Biochemist: What surface does this nanobody cover? Its target is a bacterial dinitrogenase iron-molybdenum cofactor biosynthesis domain-containing protein, and numbering runs sequentially along each chain, without an antibody scheme.

Target: MAHVAIPVFRSRIAPVFDSCLRVLLIHIENDHEIKRTELRFDNLSSSERIAALQRAGVTTLICGGISEVLHTMLQSSGVCTITGIAGHVEEVLAAFLANRLDEPQFYMPGRRASRERPLPDPRGSLK

Starting nanobody: DVQLVESGGGLVQPGGSLRLSCAYSGSISSIFFVDWYRQAPGKERELVAGIEFGSSGYADSTNYADSVKGRFTISRDSAKNTVYLQMNSLKPEDTAVYYCNAFLGSGGDYGEYWGQGTQVTVSS

Backbone model:
Amino acid sequence: MAHVAIPVFRSRIAPVFDSCLRVLLIHIENDHEIKRTELRFDNLSSSERIAALQRAGVTTLICGGISEVLHTMLQSSGVCTITGIAGHVEEVLAAFLANRLDEPQFYMPGRRASRERPLPDPRGSLK
Amino acid sequence: DVQLVESGGGLVQPGGSLRLSCAYSGSISSIFFVDWYRQAPGKERELVAGIEFGSSGYADSTNYADSVKGRFTISRDSAKNTVYLQMNSLKPEDTAVYYCNAFLGSGGDYGEYWGQGTQVTVSS
């Protein structure tokens, strides 16, 4: 059984995980979505975000930009991270289930095919 | 100092066409997407069309509300820092203020920006 977390902004993957307000939690069995719920990340600290994902049994996070600090914390917690992803949630999820999420149409701006680029640092001033 | 400025609105007869422009300016490092929204009097703002800015060398992805599919086309010209909404076969129900919306990076920060809107009126 797998739980995939997807930070969202409206119908899209949230461009920045560190400040996202909502996370879809998708329960997958045999490569099919069987259940979907939503986690609220309003006013959560970095450590509270990690704890929430751990309590929800998240095994994989699919996200856009993420700070190096949060990325390291998630990896240390045993969460598999797929970073630098952009696009609409349903298309991204379908691609994930089909093992096509490494295709360039899902790359956030500035990411290049065939290698990972450093993620944008979200610690600049928030808008 | 990022700005989004819409233009190209106006009065048009049913069946007519308009092209809206969203010119973006300022210190912009990257653009994730640009959307067109519209809001008719007494109604909530609704998504009309969106364009994902593709990575270098890859085509942009577009999406449309069902009510405008086949009639409206979103596109961009990055040399002119502009996103367009070509609106064909206009109907009275397309009457609204149209807003440009973007999520982009500037000066190490990422955020959402809105234009001021441009009026489109479809009336005989």

Structural biologist: Mostly loops. The target's F9, P15, V16, M108 and P109 offer nonpolar surface to the binder's F32, F33, F103 and Y110. Target R12 forms salt bridges with binder D35 and E52, target R10 pairs with binder E112, and target H88 takes part in hydrogen bonds. Every structure and outcome here reflects how a prediction model sees the interface, and none is a laboratory measurement.

Biochemist: The first candidate combines S30D and F32Q in CDR1 with Y58R in CDR2. What happens?

Structural biologist: Predicted affinity falls sharply. Originally, binder F32 rests against target P15, M108 and P109, binder Y58 meets target P104, and binder S30 grazes target P109. The variant cannot be placed reliably. Trading aromatic rings for polar groups probably spoils the fit to those prolines, but no single mutation can be blamed. The start remains the running best.

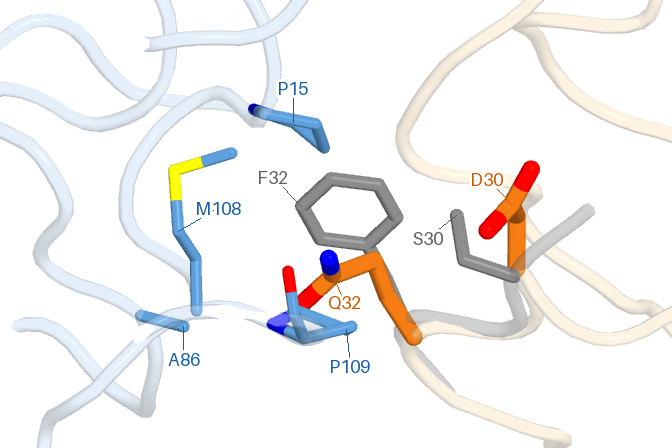
F32Q and S30D laid onto the earlier pose near target P15, M108 and P109, with old side chains gray, new ones orange and target residues blue. Throughout, dashed lines are the polar contacts of just the one model drawn; a bond that most other predictions lack is treated as absent in the text.

Biochemist: What about S30I?

Structural biologist: It brings a large rise in predicted affinity. Where serine only brushes target P109, isoleucine lies against both P109 and L126, although binder F32 loses contact with target M108. A larger hydrocarbon side chain seems to suit this nonpolar patch. S30I is carried forward.

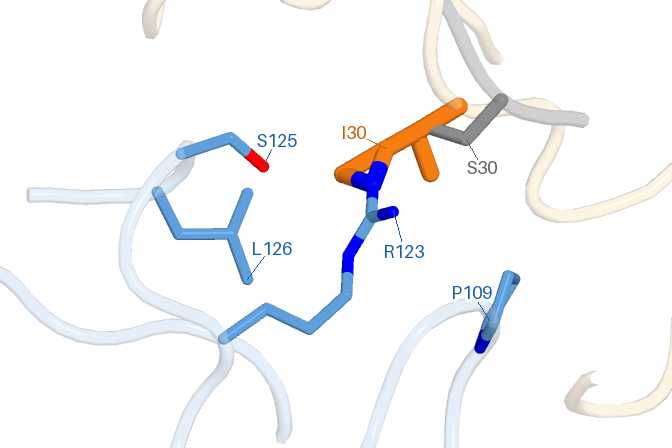
S30I beside target P109, R123 and L126.

Biochemist: And F32L, F33Q and N101W together?

Structural biologist: Predicted affinity drops steeply. In the running best, binder F32 covers target P15 and P109, binder F33 meets target F9 and R12, and N101 in CDR3 hydrogen-bonds to target R10. No dependable pose emerges for the variant. Losing the CDR1 rings and crowding a polar site with tryptophan could both hurt, but their effects cannot be separated. None of these is kept.

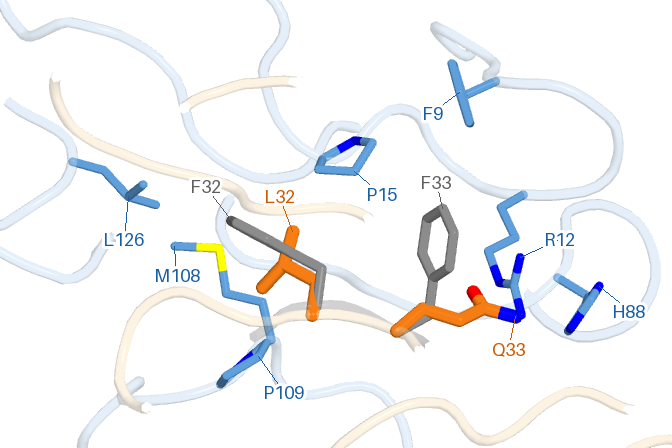
F32L and F33Q overlaid on the earlier pose, with target F9, R12, P15 and P109.

Biochemist: How does F103A, in CDR3, fare?

Structural biologist: There is a large fall in predicted affinity. The phenylalanine sits against target F9 and P15, and with alanine the binder's placement becomes uncertain. A methyl group presumably cannot fill the space between those rings, so F103 stays.

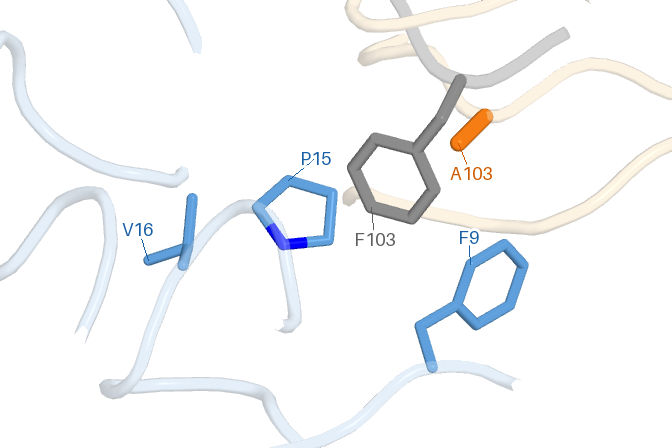
F103A with target F9, P15 and V16.

Biochemist: What does G108N do in the same loop?

Structural biologist: Predicted affinity is about level. Neither glycine nor asparagine holds a steady contact with the target. Elsewhere, the binder's framework residue N63 settles against target H88, with no evident benefit. The running best keeps glycine.

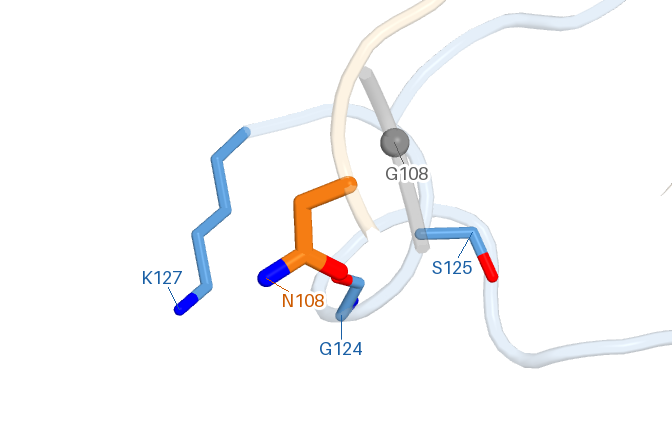
G108N with target G124, S125 and K127.

Biochemist: And Y110A, also in CDR3?

Structural biologist: It leaves predicted affinity essentially unchanged. Tyrosine leans on target V16, whereas alanine has no lasting contact, and the pose shifts. Either that contact contributes little or the shift compensates for its loss. Unlike binder F103, this ring appears dispensable, though the mutation is not adopted.

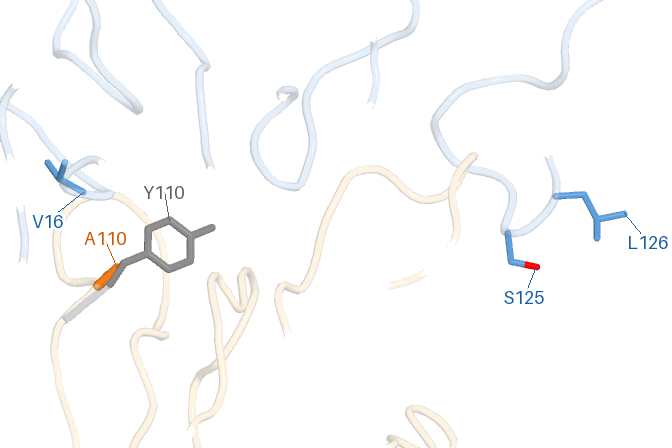
Y110A with target V16, S125 and L126.

Biochemist: What comes of G50E in CDR2?

Structural biologist: Predicted affinity rises. Glycine hardly reaches target R12, while glutamate forms a salt bridge with it and a hydrogen bond to target H88. Binder E52 gives up its own bond to H88. The likely advantage is a carboxylate placed to serve both the positive arginine and the histidine. G50E joins S30I in the running best.

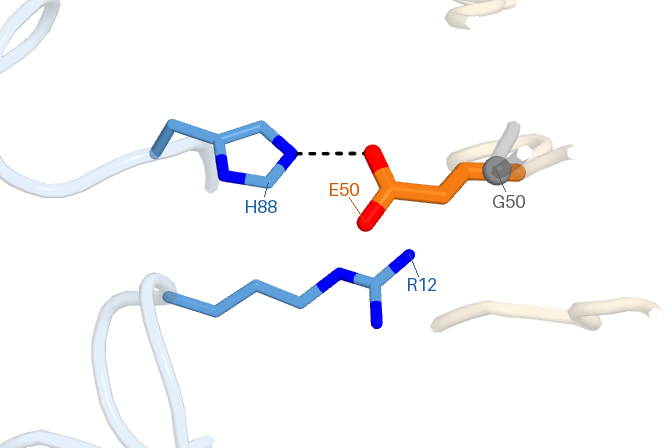
G50E with target R12 and H88.

Biochemist: Back in CDR3, what about S106W?

Structural biologist: Predicted affinity falls a long way. Neither serine nor tryptophan engages the target steadily, so the contacts do not explain it. The bulky ring might disturb the loop's shape, but that is conjecture. Serine is retained.

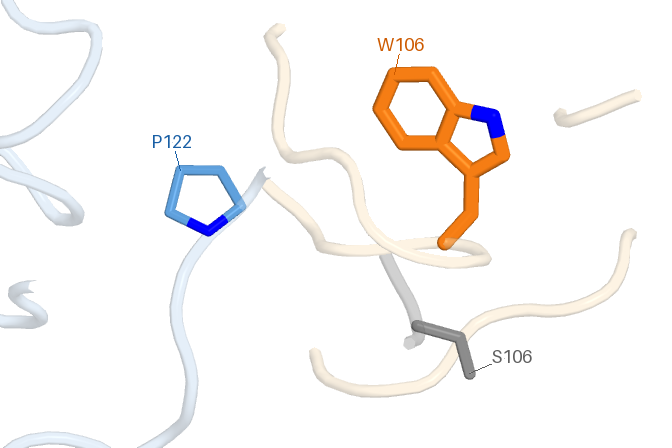
S106W with target P122.

Biochemist: Suppose I30G, F32L and E50G come together?

Structural biologist: That candidate suffers a heavy fall in predicted affinity. It removes the isoleucine against target P109, alters the side chain over target P15 and P109, and deletes the carboxylate serving target R12 and H88. Its pose is too uncertain to read new contacts from, and any of the mutations could contribute. The running best stands.

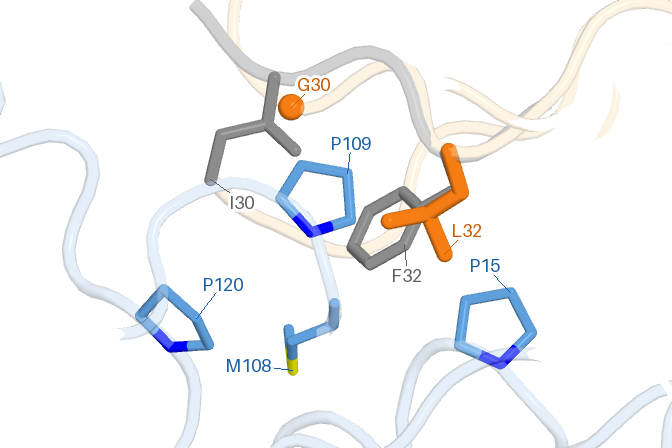
F32L and I30G laid onto the earlier pose near target P15, M108 and P109.

Biochemist: And F32L alone?

Structural biologist: Predicted affinity plunges. Phenylalanine spans target P15 and P109, while the leucine variant finds no convincing placement. Being hydrophobic is apparently insufficient here: a broad aromatic face probably fits proline rings better than a branched chain does. F32L could therefore account for the falls in both combinations containing it, which leaves their other mutations unjudged. F32 stays.

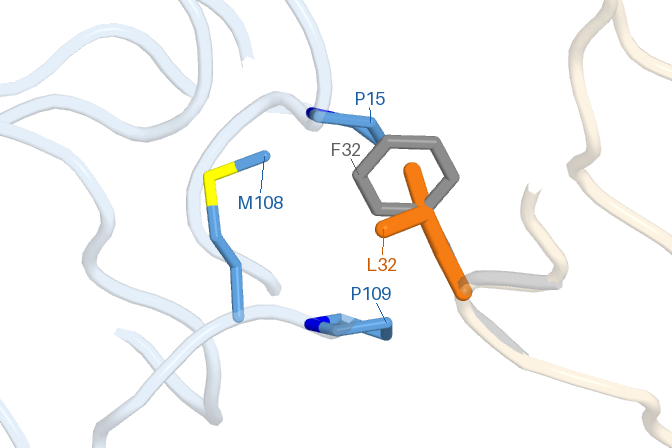
F32L superimposed on the earlier pose, with target P15, M108 and P109.

Biochemist: How does S55T in CDR2 compare with the running best?

Structural biologist: Predicted affinity falls. Threonine preserves serine's hydrogen bond to the backbone of target R111 and adds contact with target Y107, so the contacts offer no clear cause. Its branching may be awkward this close to the target's backbone. The mutation is dropped.

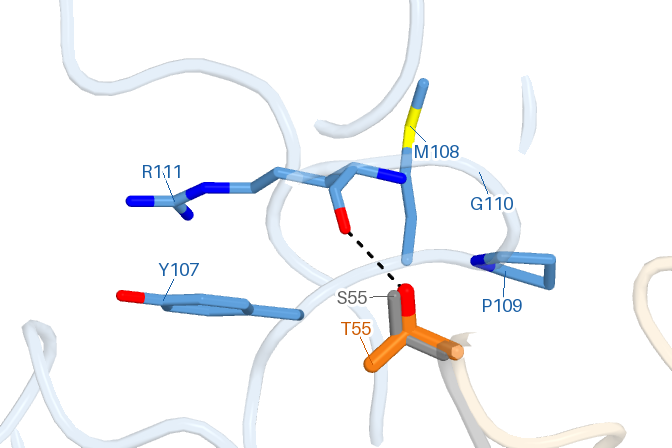
S55T with target Y107, P109, G110 and R111.

Biochemist: What about S29I in CDR1, with E52Q and S55D in CDR2?

Structural biologist: Predicted affinity goes up. Where serine bonds only to the backbone of target R111, binder D55 hydrogen-bonds to the backbone of G110, R111 and R112, and nestles against target Y107, P109 and R111. Target R111 and R112 lie in a helix, and exposed backbone NH groups at a helix's start often welcome aspartate.

Binder Q52 loses the salt bridge to target R12 and only skims the surface, while binder I29, like the serine before it, makes no steady contact. Elsewhere, binder F32, F33 and Y58 gain contacts with target V16, P15 and Y107, respectively. D55 offers a plausible explanation, but nothing isolates it, so the credit belongs to the set. All three are carried forward.

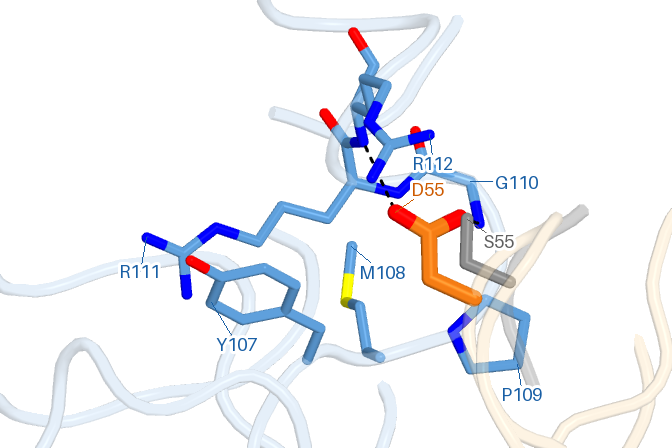
S55D with target Y107, P109, G110, R111 and R112.

Biochemist: What is the effect of E112D in CDR3?

Structural biologist: Predicted affinity holds steady. The shorter aspartate keeps both the salt bridge to target R10 and the contact with target F9, suggesting that either acid can do this job. The running best retains glutamate.

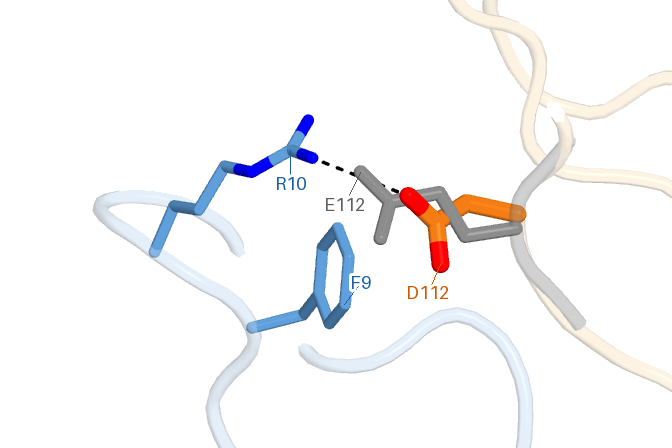
E112D with target F9 and R10.

Biochemist: And F33N in CDR1?

Structural biologist: A steep fall in predicted affinity follows. The phenylalanine lies against target F9, R12 and P15, and the asparagine variant has no trustworthy pose. A small amide probably cannot replace a ring that meets both nonpolar residues and an arginine. F33 is kept.

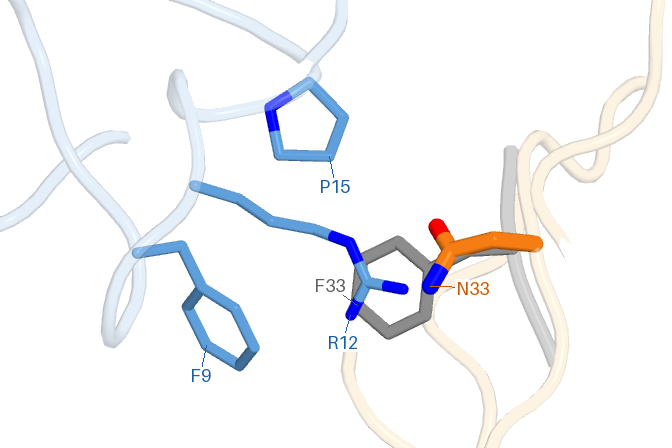
F33N laid onto the earlier pose beside target F9, R12 and P15.

Biochemist: What does I29L do in that loop?

Structural biologist: Predicted affinity scarcely moves. Neither isomer holds a contact with the target, and although binder F32 loses touch with target V16, there is no apparent cost. Isoleucine remains.

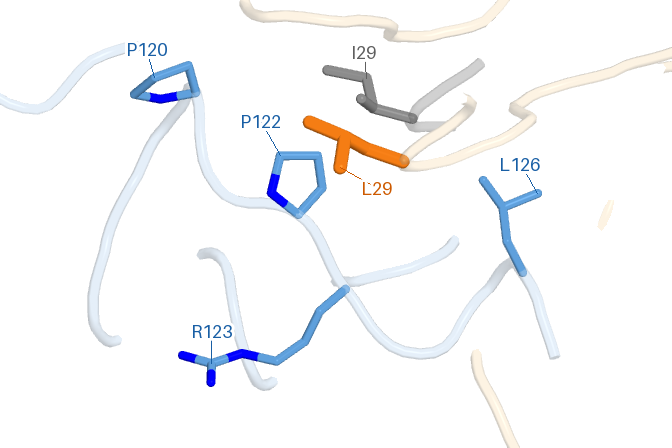
I29L with target P120, P122, R123 and L126.

Biochemist: Which design is best overall?

Structural biologist: The one carrying S29I, S30I, G50E, E52Q and S55D. Its predicted affinity is far above that of the start, and its interface is modelled with confidence.

Final nanobody: DVQLVESGGGLVQPGGSLRLSCAYSGSIIIIFFVDWYRQAPGKERELVAEIQFGDSGYADSTNYADSVKGRFTISRDSAKNTVYLQMNSLKPEDTAVYYCNAFLGSGGDYGEYWGQGTQVTVSS

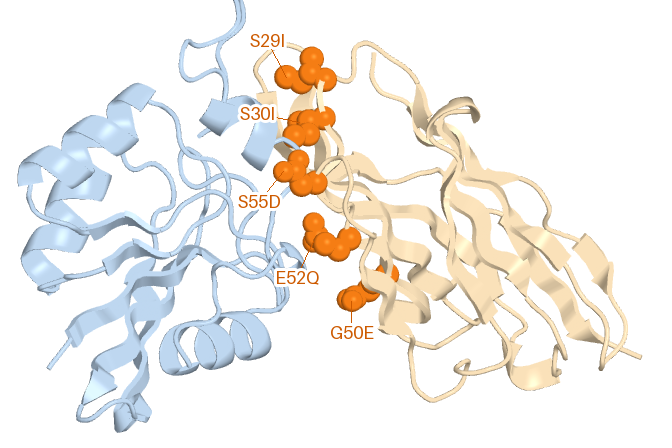
The whole final complex, with the target pale blue, the binder pale orange and side chains that differ from the start as orange spheres.

Biochemist: So what does this target want from a binder?

Structural biologist: The predictions favor an aromatic core of binder F32, F33 and F103 over target F9, P15 and P109, extended by a nonpolar side chain such as isoleucine at binder position 30. Around it, they favor acids facing the target's arginines. Binder E50 serves target R12 and H88, binder D35 also pairs with R12 though it is never varied, and either acid at binder position 112 suits target R10. Aspartate at binder position 55, facing the target backbone from G110 to R112, is favored in the company of I29 and Q52.

The predictions tolerate the binder mutations G108N, Y110A and I29L. They argue against replacing the core phenylalanines with smaller or polar residues, even leucine at binder position 32, and against threonine at 55 or tryptophan at 106.